User: An exposed methionine juts from a helix of my target, 5-formyltetrahydrofolate cyclo-ligase from Hyphomicrobiales, with charged residues and a loop nearby. How does a two-helix, 63-residue minibinder fare there as its side chains change?

Target: MTPHSLNLEKQRVREAVLAARDALSAEFRMAASDAIEQRVAESLPQISQAIVSGYLSIRSEVNPRDLMQQLADRGHRLCVPAIVAGELEFRQLEAGALLQPQGFGTAAPGPDVAVLRPDIMLVPLAAFDRQGGRMGYGKGFYDRAIARFRADGAPLMTIGLAFSVQEVGAVPMSDHDEPLDMIVTECSTFHRL

Starting binder: MSEEEKRRRLAIYAVANEIINDAGDELADLDEELGDPELYQIVYKLRDAASDIRKLYKKEARK

Here is the predicted structure of the unmutated complex.
Amino acid sequence: MTPHSLNLEKQRVREAVLAARDALSAEFRMAASDAIEQRVAESLPQISQAIVSGYLSIRSEVNPRDLMQQLADRGHRLCVPAIVAGELEFRQLEAGALLQPQGFGTAAPGPDVAVLRPDIMLVPLAAFDRQGGRMGYGKGFYDRAIARFRADGAPLMTIGLAFSVQEVGAVPMSDHDEPLDMIVTECSTFHRL
Amino acid sequence: MSEEEKRRRLAIYAVANEIINDAGDELADLDEELGDPELYQIVYKLRDAASDIRKLYKKEARK
């Protein structure tokens, strides 16, 4: 598949799945978010004081805020991505942090906070498949960050958070797309083989 | 409290959470044009309020 043809296919899939996600009711989202939180908590390795990257959700994304707070209460350190020169830099997130807009509807702590390397990444996505394929929003930020961390020789666990309606049969993937280790929805946990 | 009343309260909390998050999203979009950190702090306070509503939801669901 040519790069142009792959991008058009990705756009079509993304648009369809995001429309389905937007159509979910408030009641469904609330119950689903609780179920996702519980499933992630059950799936985490038994390690103390891990560094966990989360994200400040936008639009109809799965909102990990309460999960992130629960993990912090358990002694884990939190970080969230900032965009620096077109790449993700993961900055420590503490209670009461002053957040600065980063563009694209996102925000992060300022550049004076600690930069962390996550042991566990909570990853937003538009579409996913059962093999760990994921489709983001078209900028490749997470793919490059995951590739960078996977190359540094330290363990990394990547967990996609999604609603079940975001599942597709197969995500169109290129050599630059990084699969996730695990994907958690309100009704299932999928492990990459 | 009846099961019907419990379901109604849960639905109200879910809708309230959505209303507040939607307001935050709209303000964040407006702030993207301004780039005003003070306005974004208001967006973040709305997210905190939505999180508080989610706590009310969880408390009610566990009854």

Expert: Every structure and binding verdict here comes from computation, with no experimental measurement behind it. Each variant changes the binder and is compared with the current lead, initially the starting design.

User: What does Ala11 to Ile do, in the first helix?

Expert: Predicted binding is unchanged. Alanine rests against the target's Glu27, while isoleucine only grazes it, so the extra bulk appears to add nothing. The change is not kept.

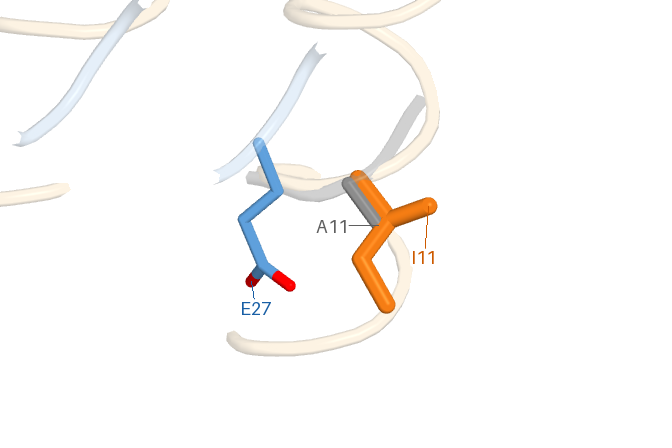
Ala11 to Ile beside target Glu27, with the old side chain gray, the new one orange and target residues blue. Dashes in these pictures mark polar contacts in a single prediction; the description keeps to bonds found in a majority of the models.

User: And Glu18 to Tyr with Tyr57 to Asp?

Expert: Predicted affinity is far lower. In the current lead, Glu18 lies against the target's Ala26, and Tyr57, in the second helix, covers its exposed Met30. The variant has no reliable pose. Aspartate probably suits a greasy methionine poorly, but either change could be responsible.

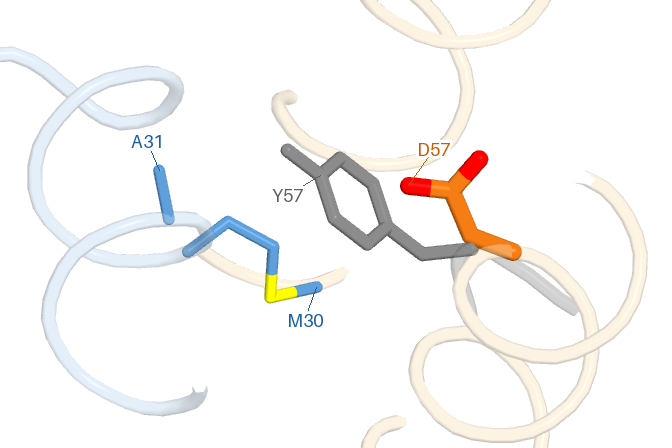
Tyr57 to Asp near target Met30 and Ala31, with the variant laid onto the earlier design's pose.

User: What about Glu18 to Val with Asp48 to Gln?

Expert: The pair is predicted to impair binding severely, and the binder's placement becomes uncertain. Neutral glutamine cannot keep Asp48's salt bridge to the target's Arg65. That may matter, though valine's share is unknown.

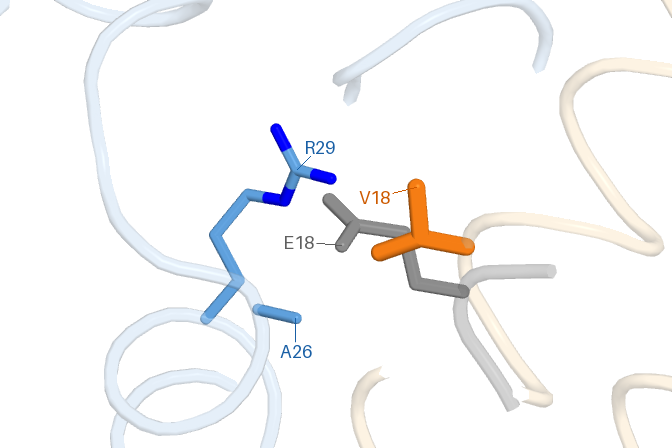
Glu18 to Val near target Ala26 and Arg29.

User: How does Lys58 to Ala fare?

Expert: Predicted binding is reduced, with no dependable pose. Lys58, late in the second helix, forms salt bridges with the target's Glu37 and Asp66. Alanine has neither the reach nor the charge, which suggests this acidic patch wants a positive partner.

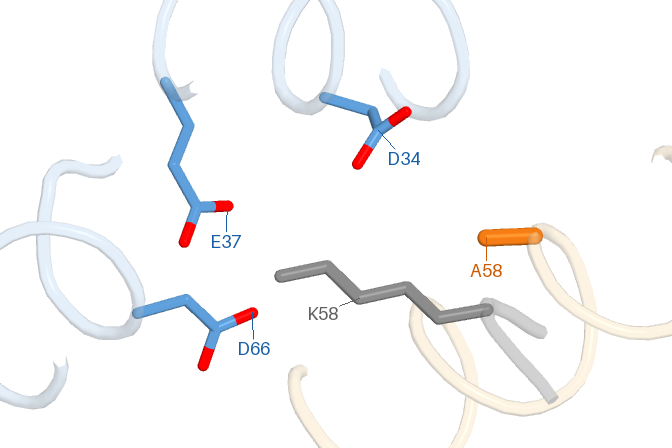
Lys58 to Ala near target Asp34, Glu37 and Asp66.

User: And Glu32 to Pro?

Expert: Predicted affinity is lower. Glu32, toward the end of the first helix, lies against the target's Phe104 and hydrogen-bonds to its backbone. Proline cannot make that side-chain bond and may distort the helix, although the pose is too uncertain to tell.

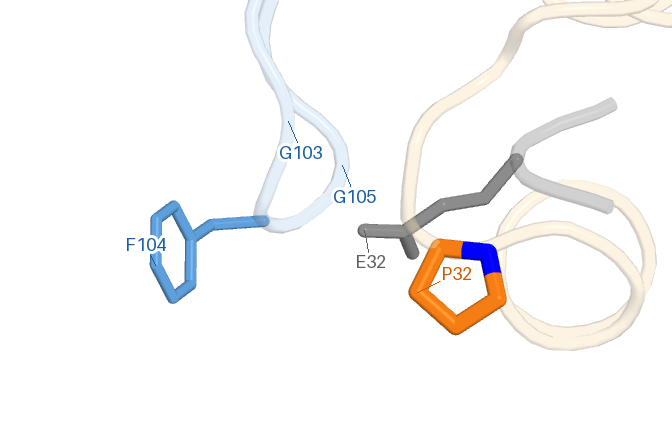
Glu32 to Pro beside target Gly103, Phe104 and Gly105.

User: What happens with Ala11 to Asn and Tyr57 to Leu?

Expert: Predicted binding is sharply reduced, and no convincing pose emerges. The changes affect the contacts with the target's Glu27 and Met30, respectively. Both variants lacking the ring at 57 fare badly, hinting that Met30 favors an aromatic cover, but each carries a second change.

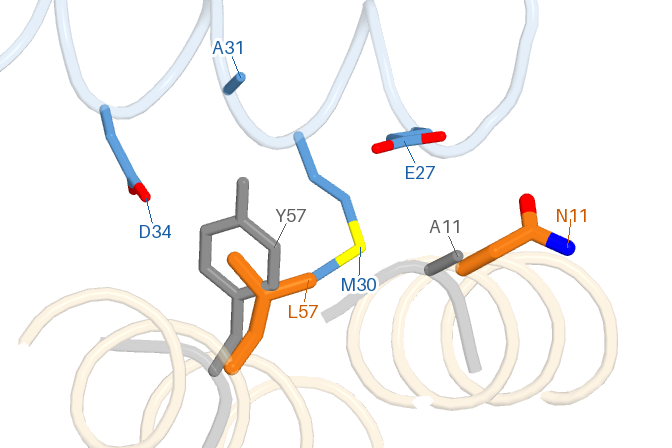
Tyr57 to Leu and Ala11 to Asn near target Glu27, Met30, Ala31 and Asp34.

User: What about Tyr40 to Asp with Arg47 to Tyr, both in the second helix?

Expert: Predicted affinity is much lower, without a trustworthy pose. Tyr40 normally sits on the target's Leu99, Pro101 and Ala107, a nonpolar patch ill suited to aspartate. Arg47 only brushes the target's Ser57 and Arg65.

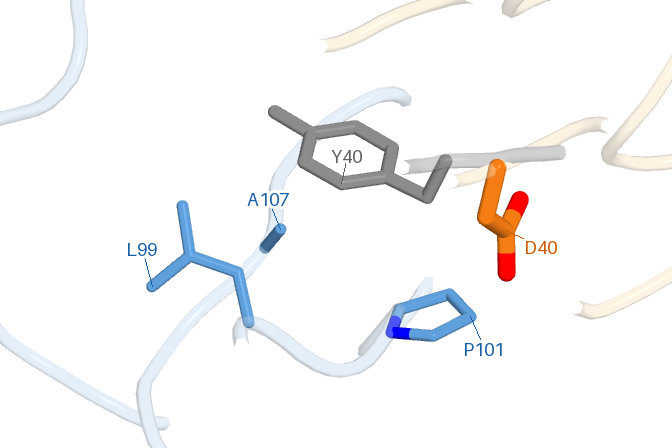
Tyr40 to Asp near target Leu99, Pro101 and Ala107.

User: And Arg47 to Tyr alone?

Expert: This leaves predicted binding about the same. Tyrosine, like arginine, makes only glancing contact with the target's Arg65. That points to the loss of Tyr40 as the likely problem in the previous pair. The starting design remains the current lead.

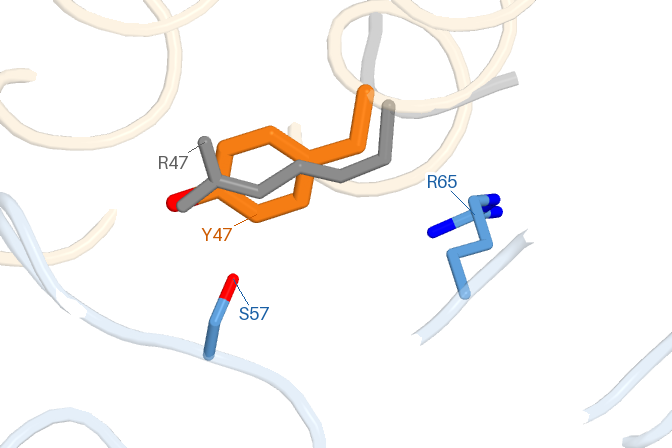
Arg47 to Tyr near target Ser57 and Arg65.

User: How about Tyr44 to Asp with Arg47 to Lys?

Expert: Together they are predicted to improve binding. Tyr44 lies against the target's Arg65 and Leu99. Aspartate keeps the Leu99 contact and adds a salt bridge and a backbone hydrogen bond with Arg65, while Lys47 settles against that same arginine. Charge pairing is a plausible reason, though neither change is isolated. Both enter the current lead.

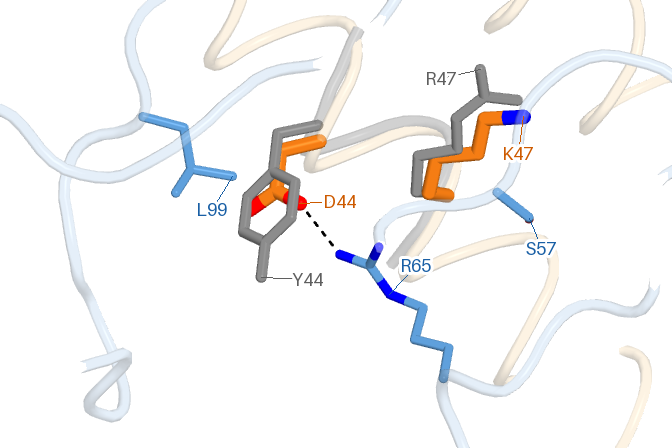
Tyr44 to Asp and Arg47 to Lys around target Ser57, Arg65 and Leu99.

User: What does Glu18 to Asp do?

Expert: Predicted affinity is essentially unchanged. The shorter acid stays against the target's Ala26 and forms a salt bridge with its Arg29, perhaps too exposed to water to add much. Glu18 stays.

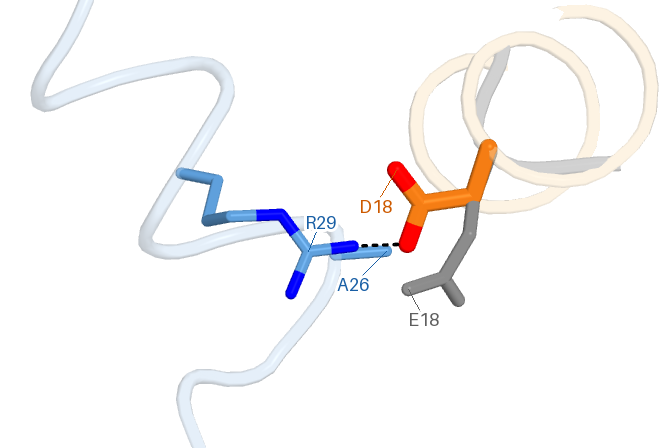
Glu18 to Asp beside target Ala26 and Arg29.

User: And Asp31 to Asn, in the first helix?

Expert: Predicted affinity is higher, and this variant becomes the current lead. Both side chains only skim the target's Pro101, so their own contacts don't explain the gain. The binder's Pro37 now rests on Pro101, and removing the charge may help the binder settle there.

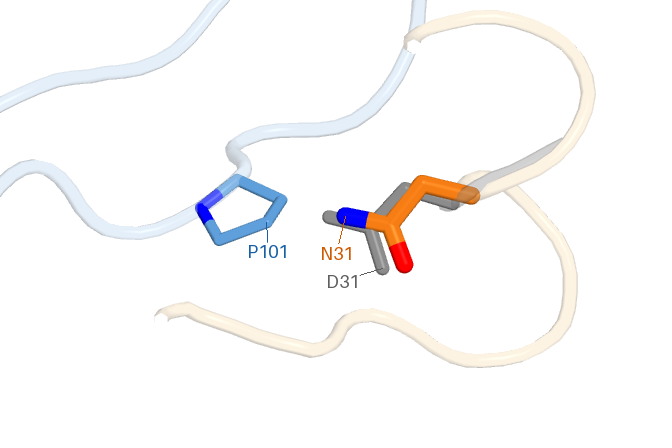
Asp31 to Asn near target Pro101.

User: What about Glu32 to Arg with Arg54 to Ile?

Expert: Predicted binding is reduced. Arg32 still touches the target's Phe104 and Gly105 but loses glutamate's hydrogen bonds to their backbone. In the second helix, Ile54 keeps contact with the target's Met30 and Asp66 but gives up salt bridges to Asp34, Glu37 and Asp66. The cost cannot be assigned to either change.

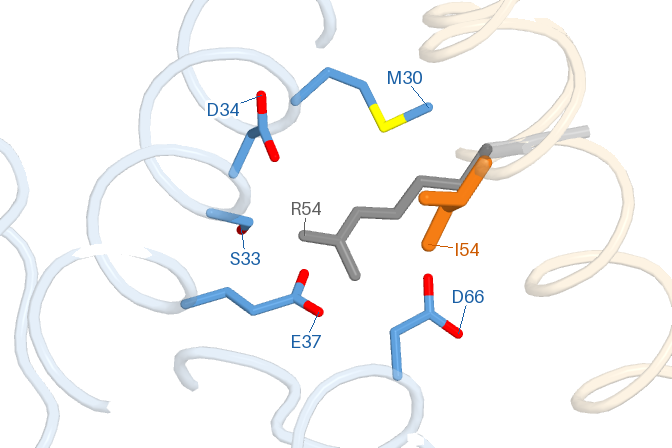
Arg54 to Ile among target Met30, Ser33, Asp34, Glu37 and Asp66.

User: And Asp44 to Arg with Lys47 to Tyr?

Expert: These changes are predicted to impair binding. Arg44 replaces the salt bridge to the target's Arg65 with a nearby like charge, while Tyr47 makes a backbone hydrogen bond with it. The binder's Glu32 also loses hold of the target's Phe104. Repulsion is the likelier cause, since an earlier design tolerates tyrosine at 47.

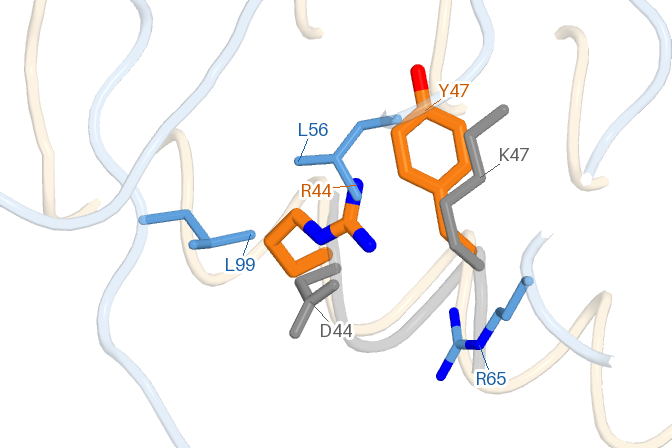
Asp44 to Arg and Lys47 to Tyr near target Leu56, Arg65 and Leu99.

User: How does Asn31 to Gly fare?

Expert: Predicted affinity is lower. Asparagine's faint contact with the target's Pro101 disappears, as does the packing of binder Pro37 on Pro101 and binder Glu32 on target Phe104. Flexible glycine may loosen this end of the helix.

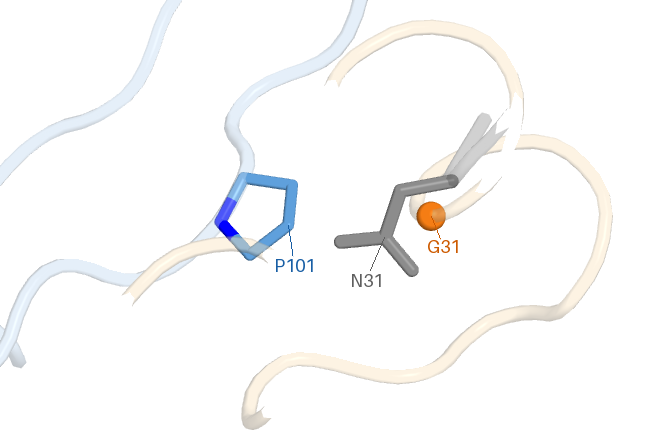
Asn31 to Gly near target Pro101.

User: What about Ala28 to Asn with Tyr57 to Trp?

Expert: Predicted binding is improved, and both changes join the current lead. Ala28, in the first helix, hardly reaches the target's Gly105, whereas asparagine hydrogen-bonds to its backbone. Tryptophan's larger ring spreads from the target's Met30 onto Ala31 and Asp34. The binder's Arg62 also gains a salt bridge to Asp34, though its Glu32 loses some loop packing. Either change could supply the benefit.

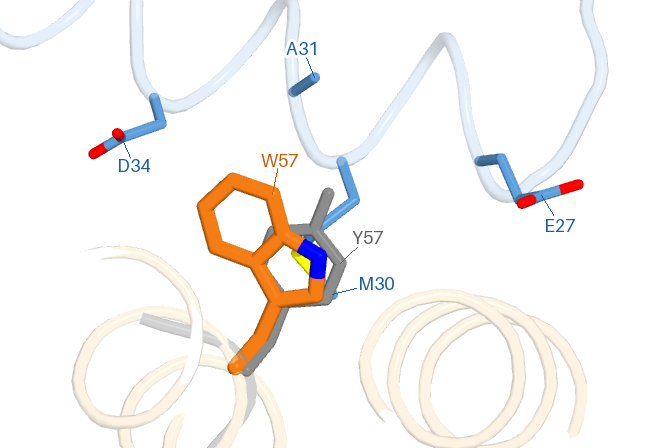
Tyr57 to Trp beside target Glu27, Met30, Ala31 and Asp34.

User: And Glu32 to Gln with Arg54 to Met?

Expert: Predicted binding is about the same, so neither is kept. Gln32 loses the hydrogen bond to the target's Gly105 backbone. Met54 trades salt bridges with the target's Glu37 and Asp66 for a position against Met30 and Asp34. Those polar links appear dispensable here, perhaps because a flexible nonpolar chain compensates.

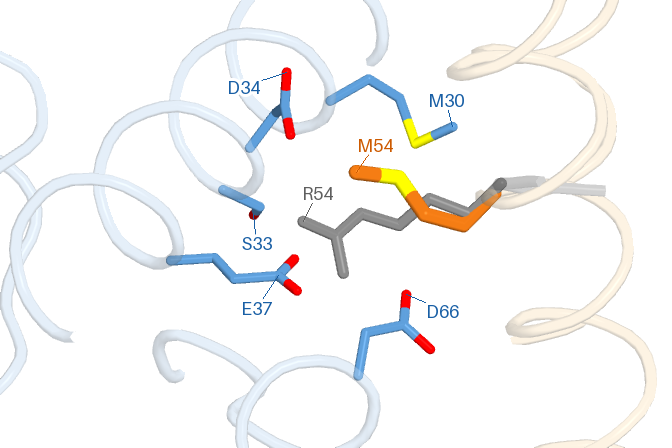
Arg54 to Met among target Met30, Ser33, Asp34, Glu37 and Asp66.

User: What happens with Ala14 to Leu and Val15 to Ile, in the first helix?

Expert: Predicted affinity is far lower. Leu14 touches the same target residues as alanine, Ala26, Glu27 and Met30, while Ile15 loses valine's slight contact with Ala26. Binder residues Ala11, Lys47 and Arg54 each lose a packing contact too. Extra bulk in a tight spot may shift the whole binder, though the two changes are not separated.

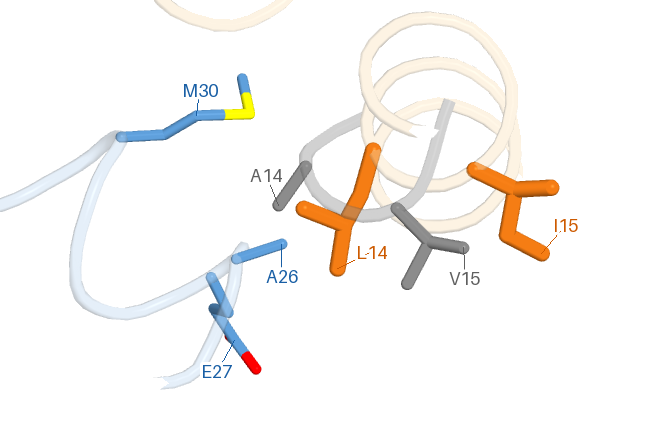
Ala14 to Leu and Val15 to Ile near target Ala26, Glu27 and Met30.

User: And Glu18 to Val with Asp44 to Leu?

Expert: The combination is predicted to impair binding. Val18 still touches the target's Ala26 but lacks glutamate's hydrogen bond to its backbone. Leu44 rests on the target's Leu99 and gives up both polar links to Arg65. The binder's Asn28 also loses its bond to target Gly105. Nonpolar packing seems a poor substitute for these polar contacts.

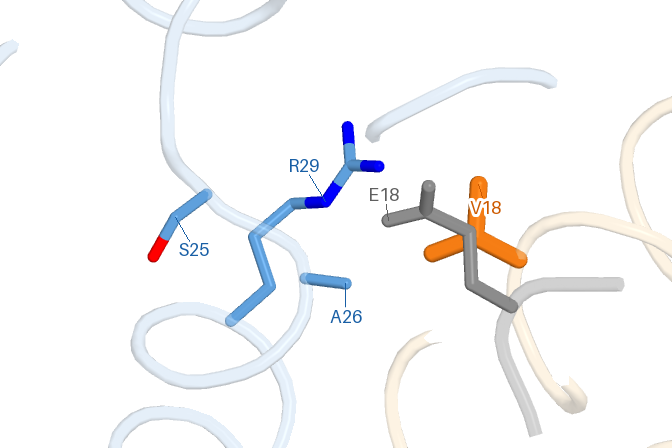
Glu18 to Val near target Ser25, Ala26 and Arg29.

User: Which design comes out best overall?

Expert: It is the one carrying Ala28 to Asn, Asp31 to Asn, Tyr44 to Asp, Arg47 to Lys and Tyr57 to Trp. Its predicted affinity is far higher than the starting design's, and its interface is modelled with confidence.

Final binder: MSEEEKRRRLAIYAVANEIINDAGDELNDLNEELGDPELYQIVDKLKDAASDIRKLWKKEARK

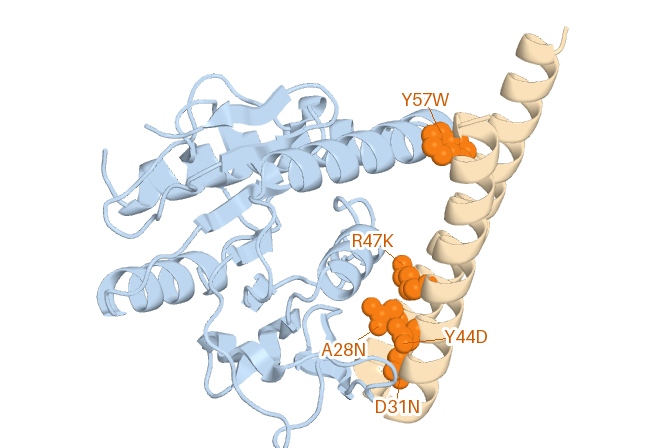
The whole final complex, with the target pale blue, the binder pale orange and side chains that differ from the start as orange spheres.

User: So what does this target want from a binder?

Expert: The predictions favor aromatic cover on two nonpolar patches, with binder Trp57 over target Met30 and binder Tyr40 on target Leu99, Pro101 and Ala107. Around these, they favor complementary charges: binder Asp44 and Asp48 at target Arg65, with Lys47 alongside, and binder Lys58 facing the acidic patch at target Glu37.

Along the first helix, they favor small residues at 14 and 15, an acid at 18, and asparagine at 28 and 31, near the target's Gly105 and Pro101. Positions 11, 47 and 54 tolerate some substitution.

The clearest things to avoid are alanine at 58, proline at 32 and glycine at 31. Evidence from paired changes is less certain, but it argues against losing the rings at 40 and 57, placing arginine or leucine at 44, and crowding the target's helix at 14 and 15.